# Side-chain replacements in a minibinder against cofilin

Target, cofilin: MVCAFNAFNAVWRYHHFNNFILTFSPDPGIVAVADESLQAFNDLKLGKKHKFIIYKLNDSKTEIVVEETSTESDYDAFLEKLPENDCKYAIYDFEYEIGGGEGKRNKIVFFTWSPDTAPIRSKMVYASSKDALRRALNGVSTDIQGTDFSEVAYETILEKVSRAAGSH

Starting binder: QSRRRLLELMLELYEEMEKFFSRSQLQEFYNIYQEELEERGEGGEDEEANQEFIERLMERFQRRLEEEARRQ

This is the structural model for those sequences.
């Protein structure tokens, strides 16, 4: 119990010292969005060439790149791409029916996938990098933060997409 | 620029914290970090703003550790 507070104080003092050192270091820049990542999104949004896109950070965590695109319309095929122990971003062109037989609508859904069993360091990097990708993607109607499969289940997304459309 | 600098500071801090805290405590640290990122506006991301961010985060984390200790 007391050991956790002593460790916390040691980390806090270490952080203050390193903060001074890093203040004088050159900035490495922001996380970039690869041209292919933007092209894949436009292909999905405007070209209807993809049903979903899986994004990841490259190994150096400096750039958001496409891991996979797919035309598979089965939502379970999309869920299979979300690993239990790693983070991803994703875009899904979500189709749903408007009640009363008024036909179907499509909404573009953005996912941040950060499962509880992912490395915490990775979860921090993806949380910090989200805005770089999200700001580059015009026309996303719904943002979903997923930490387990119940939060990204078909019925969960259907409810959120349908409610957003109805409630304005 | 300053968004990447904040991330680098946080990752270095995290690497040191990993030596002392349980995964459950590190998960709570991450939860606070995510909340603070969402509350941070488009406003100043200069060194002073980054320092205030980290100080606020560490104060919240310390409070969570103290609450946990009282419950045990």
């Amino acid at each position: 119990m007391v050991c956790a507070f002593n460790a916390f104080n040691a980390v806090w003092r270490y952080h203050h010292f390193n903060n001074f050192i890093l203040t004088f270091s050159p900035d490495p820049g922001i996380v970039a969005v690869a041209d292919e990542s933007l092209q894949a999104f436009n292909d999905l949004k405007l070209g209807k060439k993809h049903k979903f896109i899986i994004y990841k950070l490259n190994d150096s965590k400096t750039e958001i790149v496409v891991e996979e695109t797919s035309t598979e319309s089965d939502y379970d095929a999309f869920l299979e791409k979300l690993p239990e122990n790693d983070c991803k971003y994703a875009i899904y062109d979500f189709e749903y029916e408007i009640g009363g037989g008024e036909g179907k609508r499509n909404k573009i859904v953005f996912f941040t996938w950060s499962p509880d069993t992912a490395p915490i360091r990775s979860k921090m990097v993806y949380a910090s990098s989200k805005d770089a990708l999200r700001r580059a993607l015009n026309g996303v109607s719904t943002d979903i933060q997923g930490t387990d499969f119940s939060e990204v289940a078909y019925e969960t997304i259907l409810e959120k997409v349908s409610r957003a459309a109805g409630s304005h | 620029q300053s968004r990447r600098r904040l991330l680098e500071l946080m990752l270095e801090l995290y690497e040191e914290m990993e030596k002392f805290f349980s995964r459950s405590q590190l998960q709570e640290f991450y939860n606070i970090y995510q909340e603070e990122l969402e509350e941070r506006g488009e406003g100043g991301e200069d060194e002073e703003a980054n320092q205030e961010f980290i100080e606020r985060l560490m104060e919240r984390f310390q409070r969570r550790l103290e609450e946990e200790a009282r419950r045990q």

Every structure and binding outcome described here was computed rather than measured in an experiment.

## Round 1: E15F+E55Y

With E15F+E55Y introduced, predicted affinity fell far below that of the starting design. In the binder's first helix, E15 had formed a salt bridge with target R121, whereas F15 found no stable partner. In its third helix, position 55 traded packing against target W12 for packing and a hydrogen bond with N18. The binder also shifted. Losing the charge pair plausibly hurt, but neither replacement was tested alone, and both were dropped.

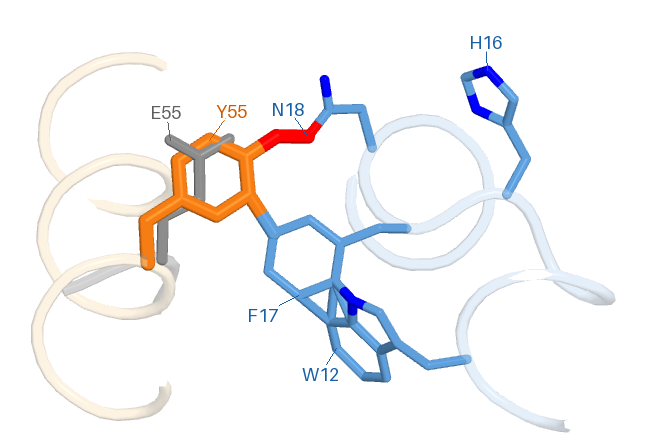
E55Y, with the old side chain gray, the new one orange, and target W12, H16, F17 and N18 blue. In every panel, a dashed line is a polar contact in that particular model; the description keeps to bonds found in a majority of the models.

## Round 2: R23V

Built from the starting design, R23V was predicted to be a much weaker binder and was discarded. Binder R23, in the second helix, had hydrogen-bonded to the backbone of target D116 and A118 while resting against I120. A valine side chain cannot make those bonds, although the variant could not be placed reliably enough to read its contacts.

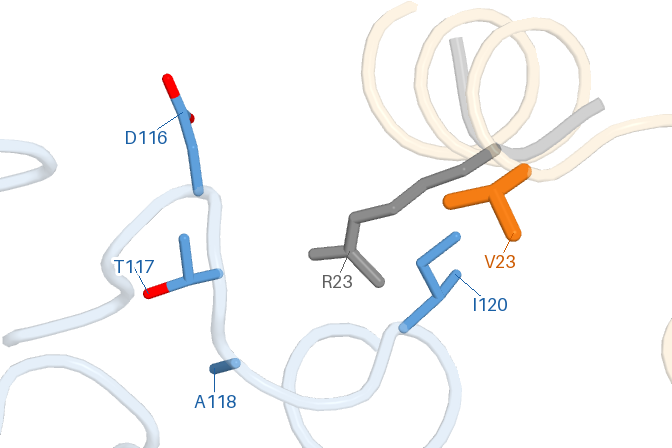
R23V beside target D116, A118 and I120.

## Round 3: Y30F

Making Y30F left predicted binding about where it was. This second-helix ring still lay against target K123 and M124 and added A127, suggesting that the hydroxyl contributed little. The starting design stayed.

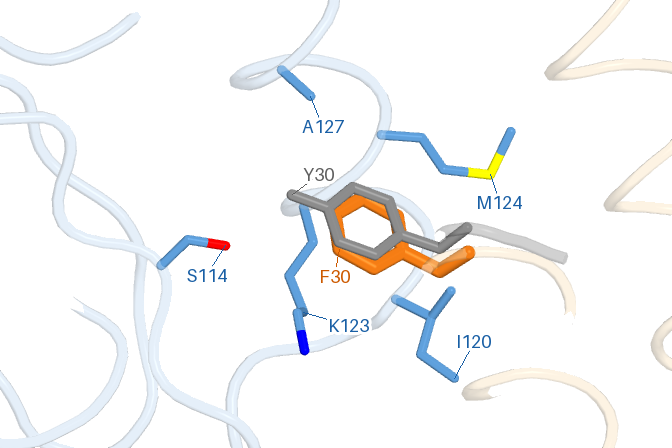
Y30F with target K123, M124 and A127.

## Round 4: E15D

The E15D variant was predicted to bind better and became the best design so far. Aspartate kept the salt bridge to target R121 with a side chain one carbon shorter, which may have suited the spacing. Changes elsewhere were mixed, including binder E8 approaching the like-charged target D27, so the contacts did not clearly explain the gain.

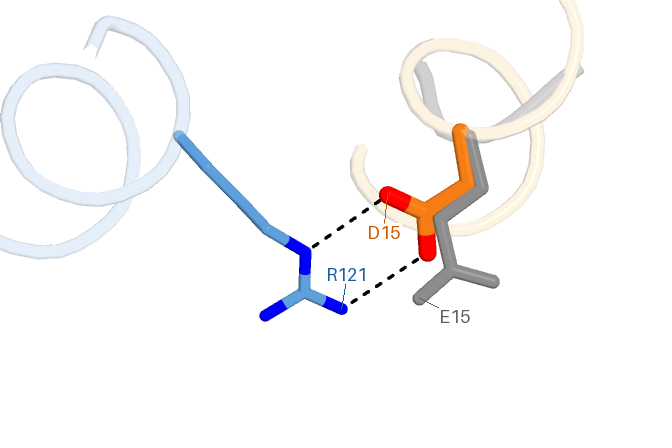
E15D beside target R121.

## Round 5: F20Y

Given F20Y on top of E15D, the binder was expected to bind better, and the replacement was kept. In the first helix, F20 had touched only target A7, while Y20 reached V11 too. The hydroxyl showed no hydrogen bond to the target, so fuller coverage of this nonpolar patch seemed the likelier benefit. Binder E8, E12 and E16 also gained packing.

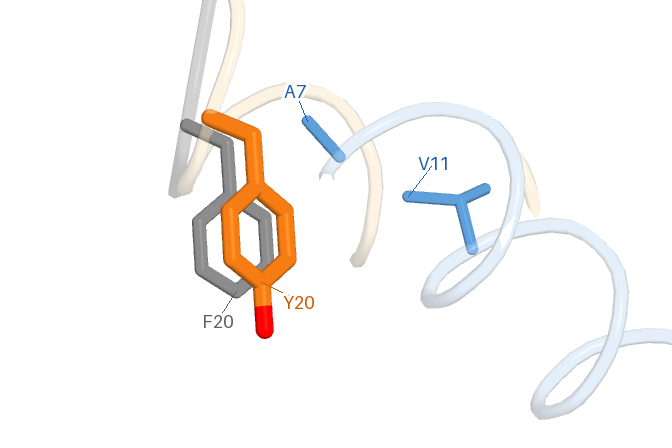
F20Y with target A7 and V11.

## Round 6: R5S

Under R5S, the modelled interaction was essentially unaffected. Binder R5, in the N-terminal loop, had hydrogen-bonded to the backbone of target L22, S25 and P26, whereas serine simply rested against G29. Those bonds may have offered little net benefit over bonds to water. Arginine stayed in place.

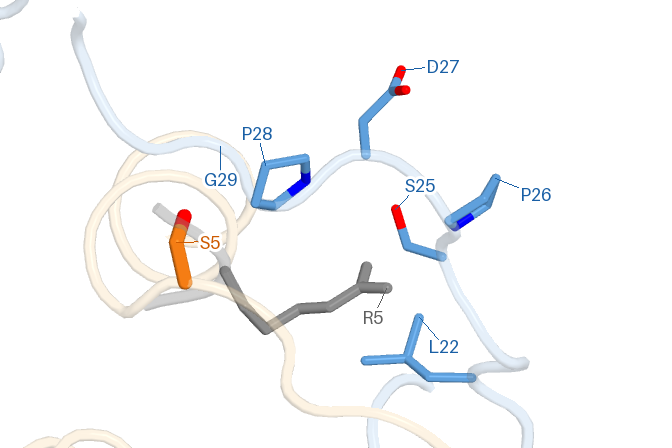
R5S near target L22, S25, P26 and G29.

## Round 7: F21M

With F21M introduced, computed affinity held steady. In the loop after the binder's first helix, F21 had contacted target A7 and F8, and methionine retained only F8. A flexible hydrophobic chain apparently stood in adequately for the ring, but it was not adopted.

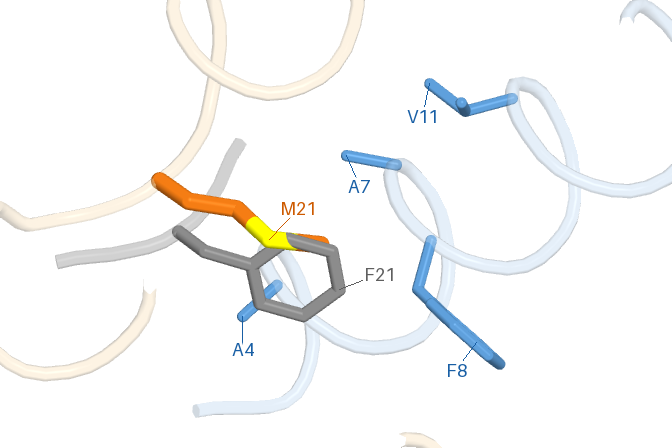
F21M beside target A7 and F8.

## Round 8: R23K

Built from the best design so far, R23K was a far weaker binder in the prediction and was rejected. Lysine kept the positive charge but lost the hydrogen bonds to the target backbone at D116 and A118, and only grazed I120. Together with R23V, this suggested that the site depended on arginine's flat guanidinium group, which can donate several hydrogen bonds at once.

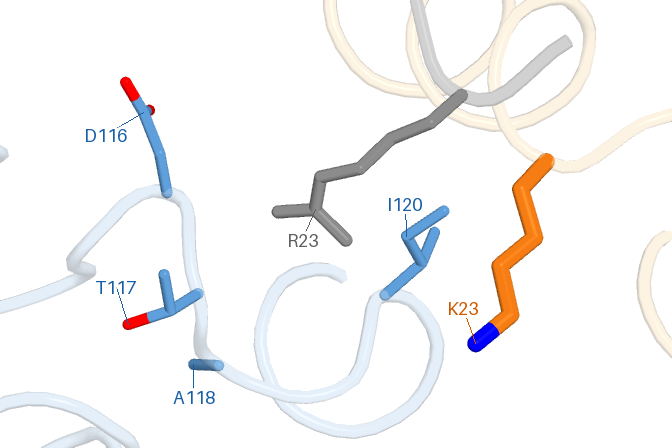
R23K with target D116, A118 and I120.

## Round 9: R5S+L9Q

Making R5S+L9Q raised predicted binding, and both replacements joined E15D and F20Y. The binder gave up R5's hydrogen bonds and the packing of first-helix L9 against target L22, and both new residues made only glancing contact. Their neighbours engaged instead: binder S2 formed a backbone-to-backbone hydrogen bond with target S25, R3 met target F24, and R4 hydrogen-bonded to target N19.

Because R5S alone had been neutral, L9Q seemed necessary for the gain, whether by itself or with serine, perhaps by letting the N-terminus settle differently.

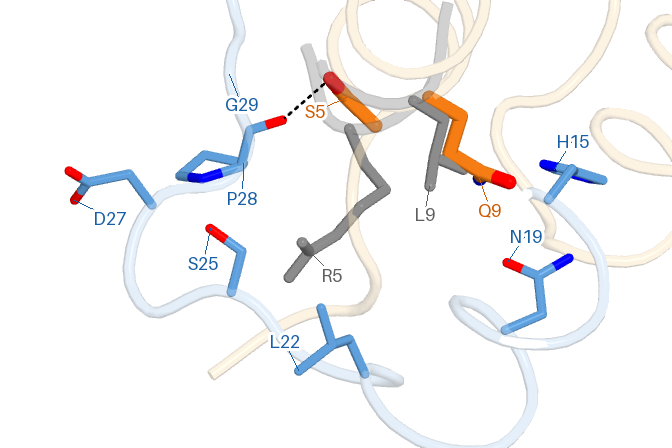
R5S+L9Q with target H15, N19, L22, S25, P28 and G29.

## Round 10: Q1S

The Q1S variant was predicted to bind about equally well and was not retained. At the binder's tip, glutamine had brushed target F24, S25 and P26, while serine settled against F24. Chain ends are often mobile, which may have limited that contact's value.

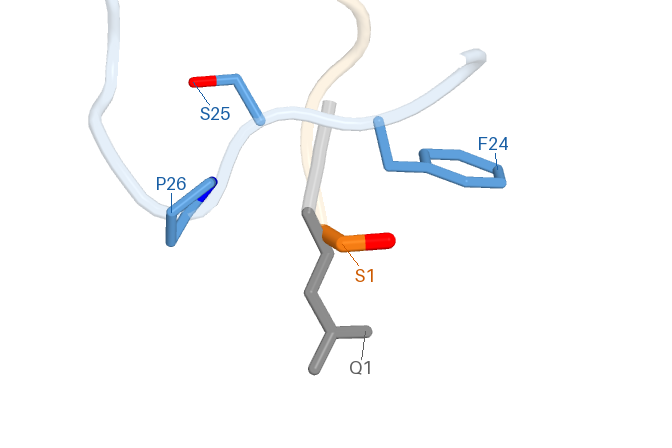
Q1S near target F24, S25 and P26.

## Round 11: Y30F

Given Y30F, the best design so far was expected to bind no differently. As in round 3, phenylalanine kept target K123 and M124 and added A127, again implying that the ring did the work. Tyrosine remained.

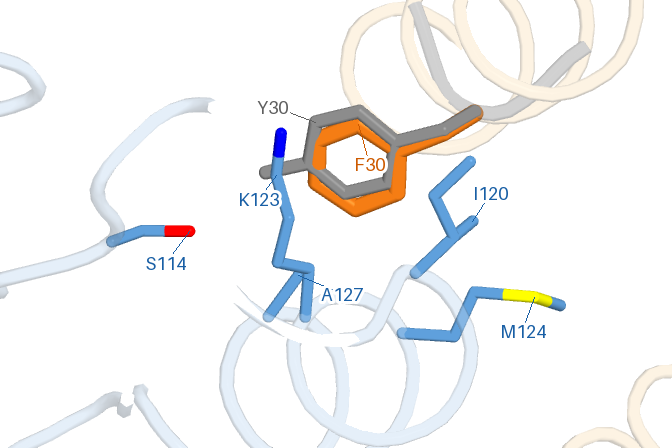
Y30F beside target K123, M124 and A127.

## Round 12: E12D+M17A

Under E12D+M17A, the computed interaction was little changed, and the pair was set aside. In the binder's first helix, either acid at position 12 only skimmed target Y14 and N18, and A17 still touched target V11. Methionine's length appeared dispensable, though the two replacements could have offset each other.

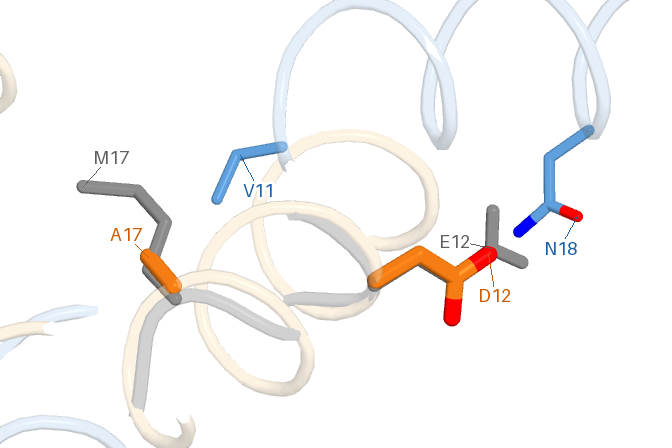
E12D+M17A with target V11 and N18.

## Round 13: M17V

With M17V introduced, predicted affinity fell, so methionine stayed. Valine still met target V11, but binder E16 lost that same partner and binder I54 lost target W12. Since alanine had been tolerated alongside E12D, small size was an unlikely cause. Valine branches close to the backbone and may have fitted the helix poorly.

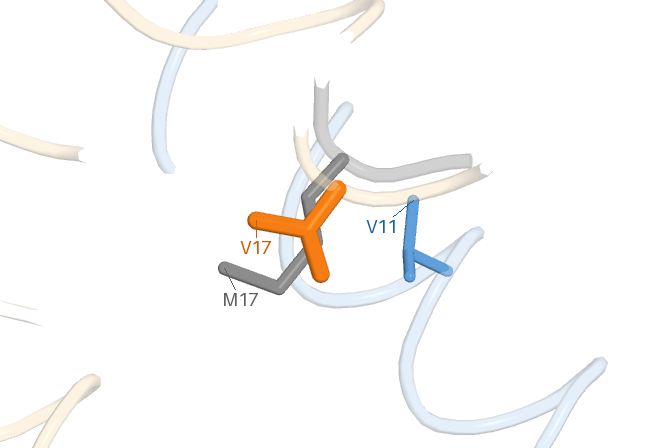
M17V beside target V11.

## Round 14: M58V

Built from the best design so far, M58V was modelled as the weaker binder and was dropped. From the third helix, M58 had spanned target F8 and W12, but valine reached only W12. The binder shifted, and its R4 lost hydrogen bonds to target N19 and L22. Bridging both aromatic rings probably required the longer side chain.

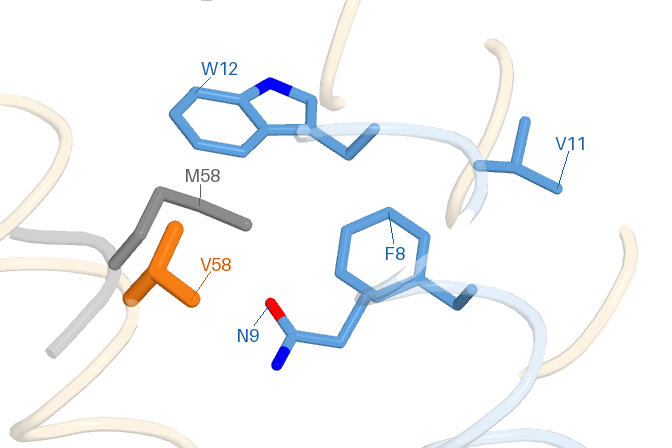
M58V with target F8 and W12.

## Round 15: E16Q

Making E16Q left computed binding roughly level. Glutamine lay against target V11 and Y14 just as glutamate had, suggesting that charge mattered little at this first-helix position. It was not carried forward.

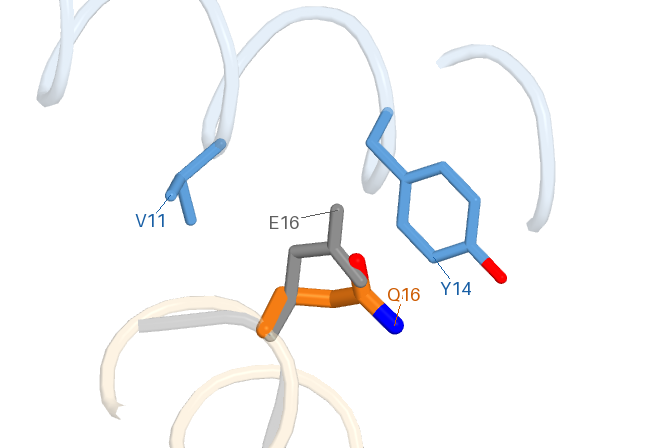
E16Q beside target V11 and Y14.

## Round 16: Q1L+F21I

The Q1L+F21I variant was predicted to bind worse and was rejected. Binder L1 made no lasting contact, where glutamine's had been faint. Binder F21 by now covered target A4, A7 and F8, but isoleucine kept only A4. Because the tolerated methionine had retained F8, losing that ring was a plausible cause, although Q1L could have contributed.

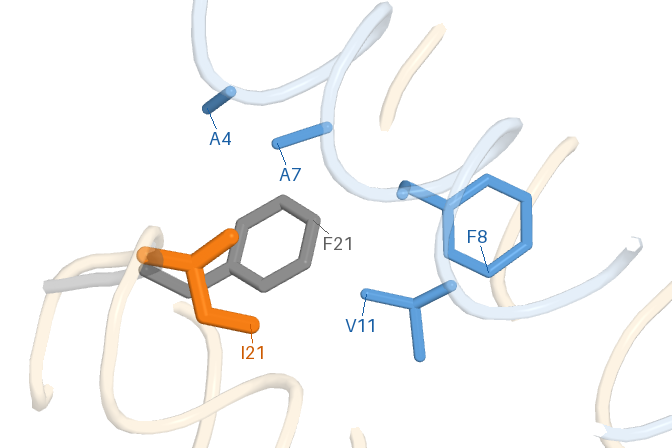
F21I with target A4, A7 and F8.

## Round 17: Y33M

Given Y33M, the binder was expected to bind far worse, so tyrosine stayed. Both side chains touched target M124 from the second helix, but with methionine, binder L7 and L37 lost target S128. The ring may have braced the surrounding packing, since its direct contact did not explain so large a loss.

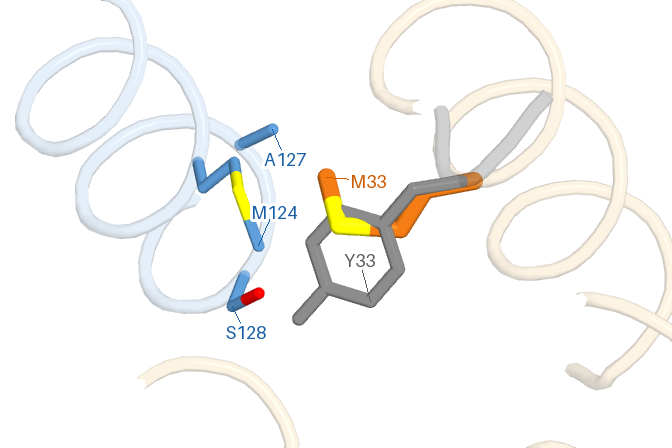
Y33M near target M124, A127 and S128.

## Round 18: R4I+Y14I

Under R4I+Y14I, the modelled interaction was strongly disfavoured, and neither replacement was kept. In the binder's N-terminal loop, I4 still touched target L22 but could not hydrogen-bond to its backbone or to N19. In the first helix, I14 retained target I120 and M124 but lost R121. Binder Q27 and Q51 also lost hydrogen bonds. Either replacement could have driven the decline.

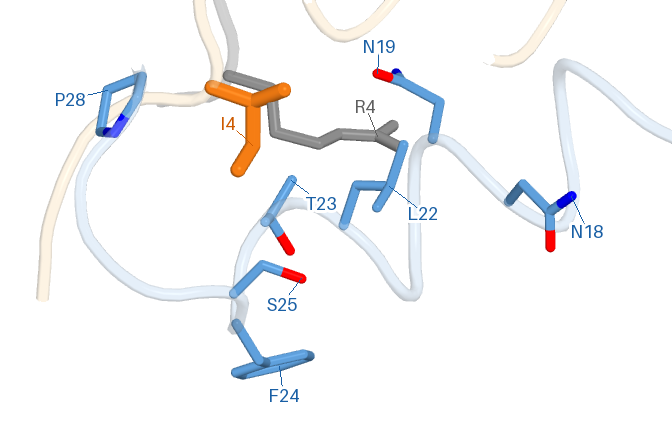
R4I beside target N19, L22 and F24.

## The final design

The best design overall carried R5S+L9Q+E15D+F20Y. It had a confidently modelled interface and was predicted to bind far better than the starting design.

Final binder: QSRRSLLEQMLELYDEMEKYFSRSQLQEFYNIYQEELEERGEGGEDEEANQEFIERLMERFQRRLEEEARRQ

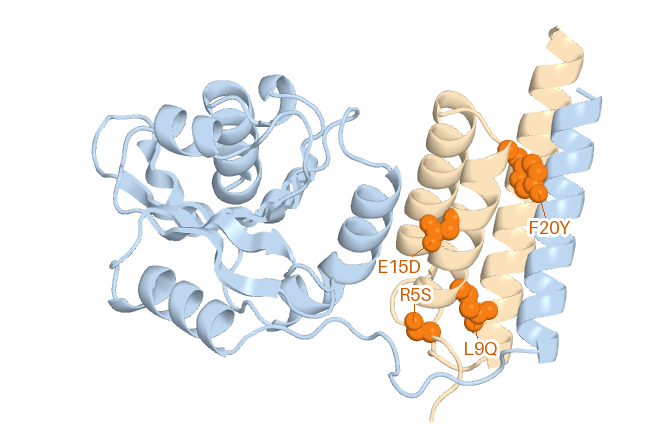
The final complex, with cofilin pale blue, the binder pale orange and the replaced side chains as orange spheres.

## What cofilin wants from a binder

Around target D116 to S128, the predictions favoured arginine at binder position 23 for backbone hydrogen bonds, aspartate at 15 opposite target R121, and tyrosine at 33 beside target M124. Either tyrosine or phenylalanine served at 30.

Along the target's N-terminal helix, they favoured side chains with reach: tyrosine at binder position 20 over target A7 and V11, phenylalanine or methionine at 21 against target F8, and methionine at 58 across target F8 and W12. Binder S5 and Q9 were favoured together. Keeping binder R4 and Y14 also looked prudent, though they were only tested jointly.

The predictions argued against substituting lysine or valine at binder position 23, methionine at 33 or valine at 17 or 58. On evidence from paired replacements only, they also discouraged removing the acid at 15 or placing isoleucine at 21. Modest polar changes at 1, 12 and 16 appeared to matter little.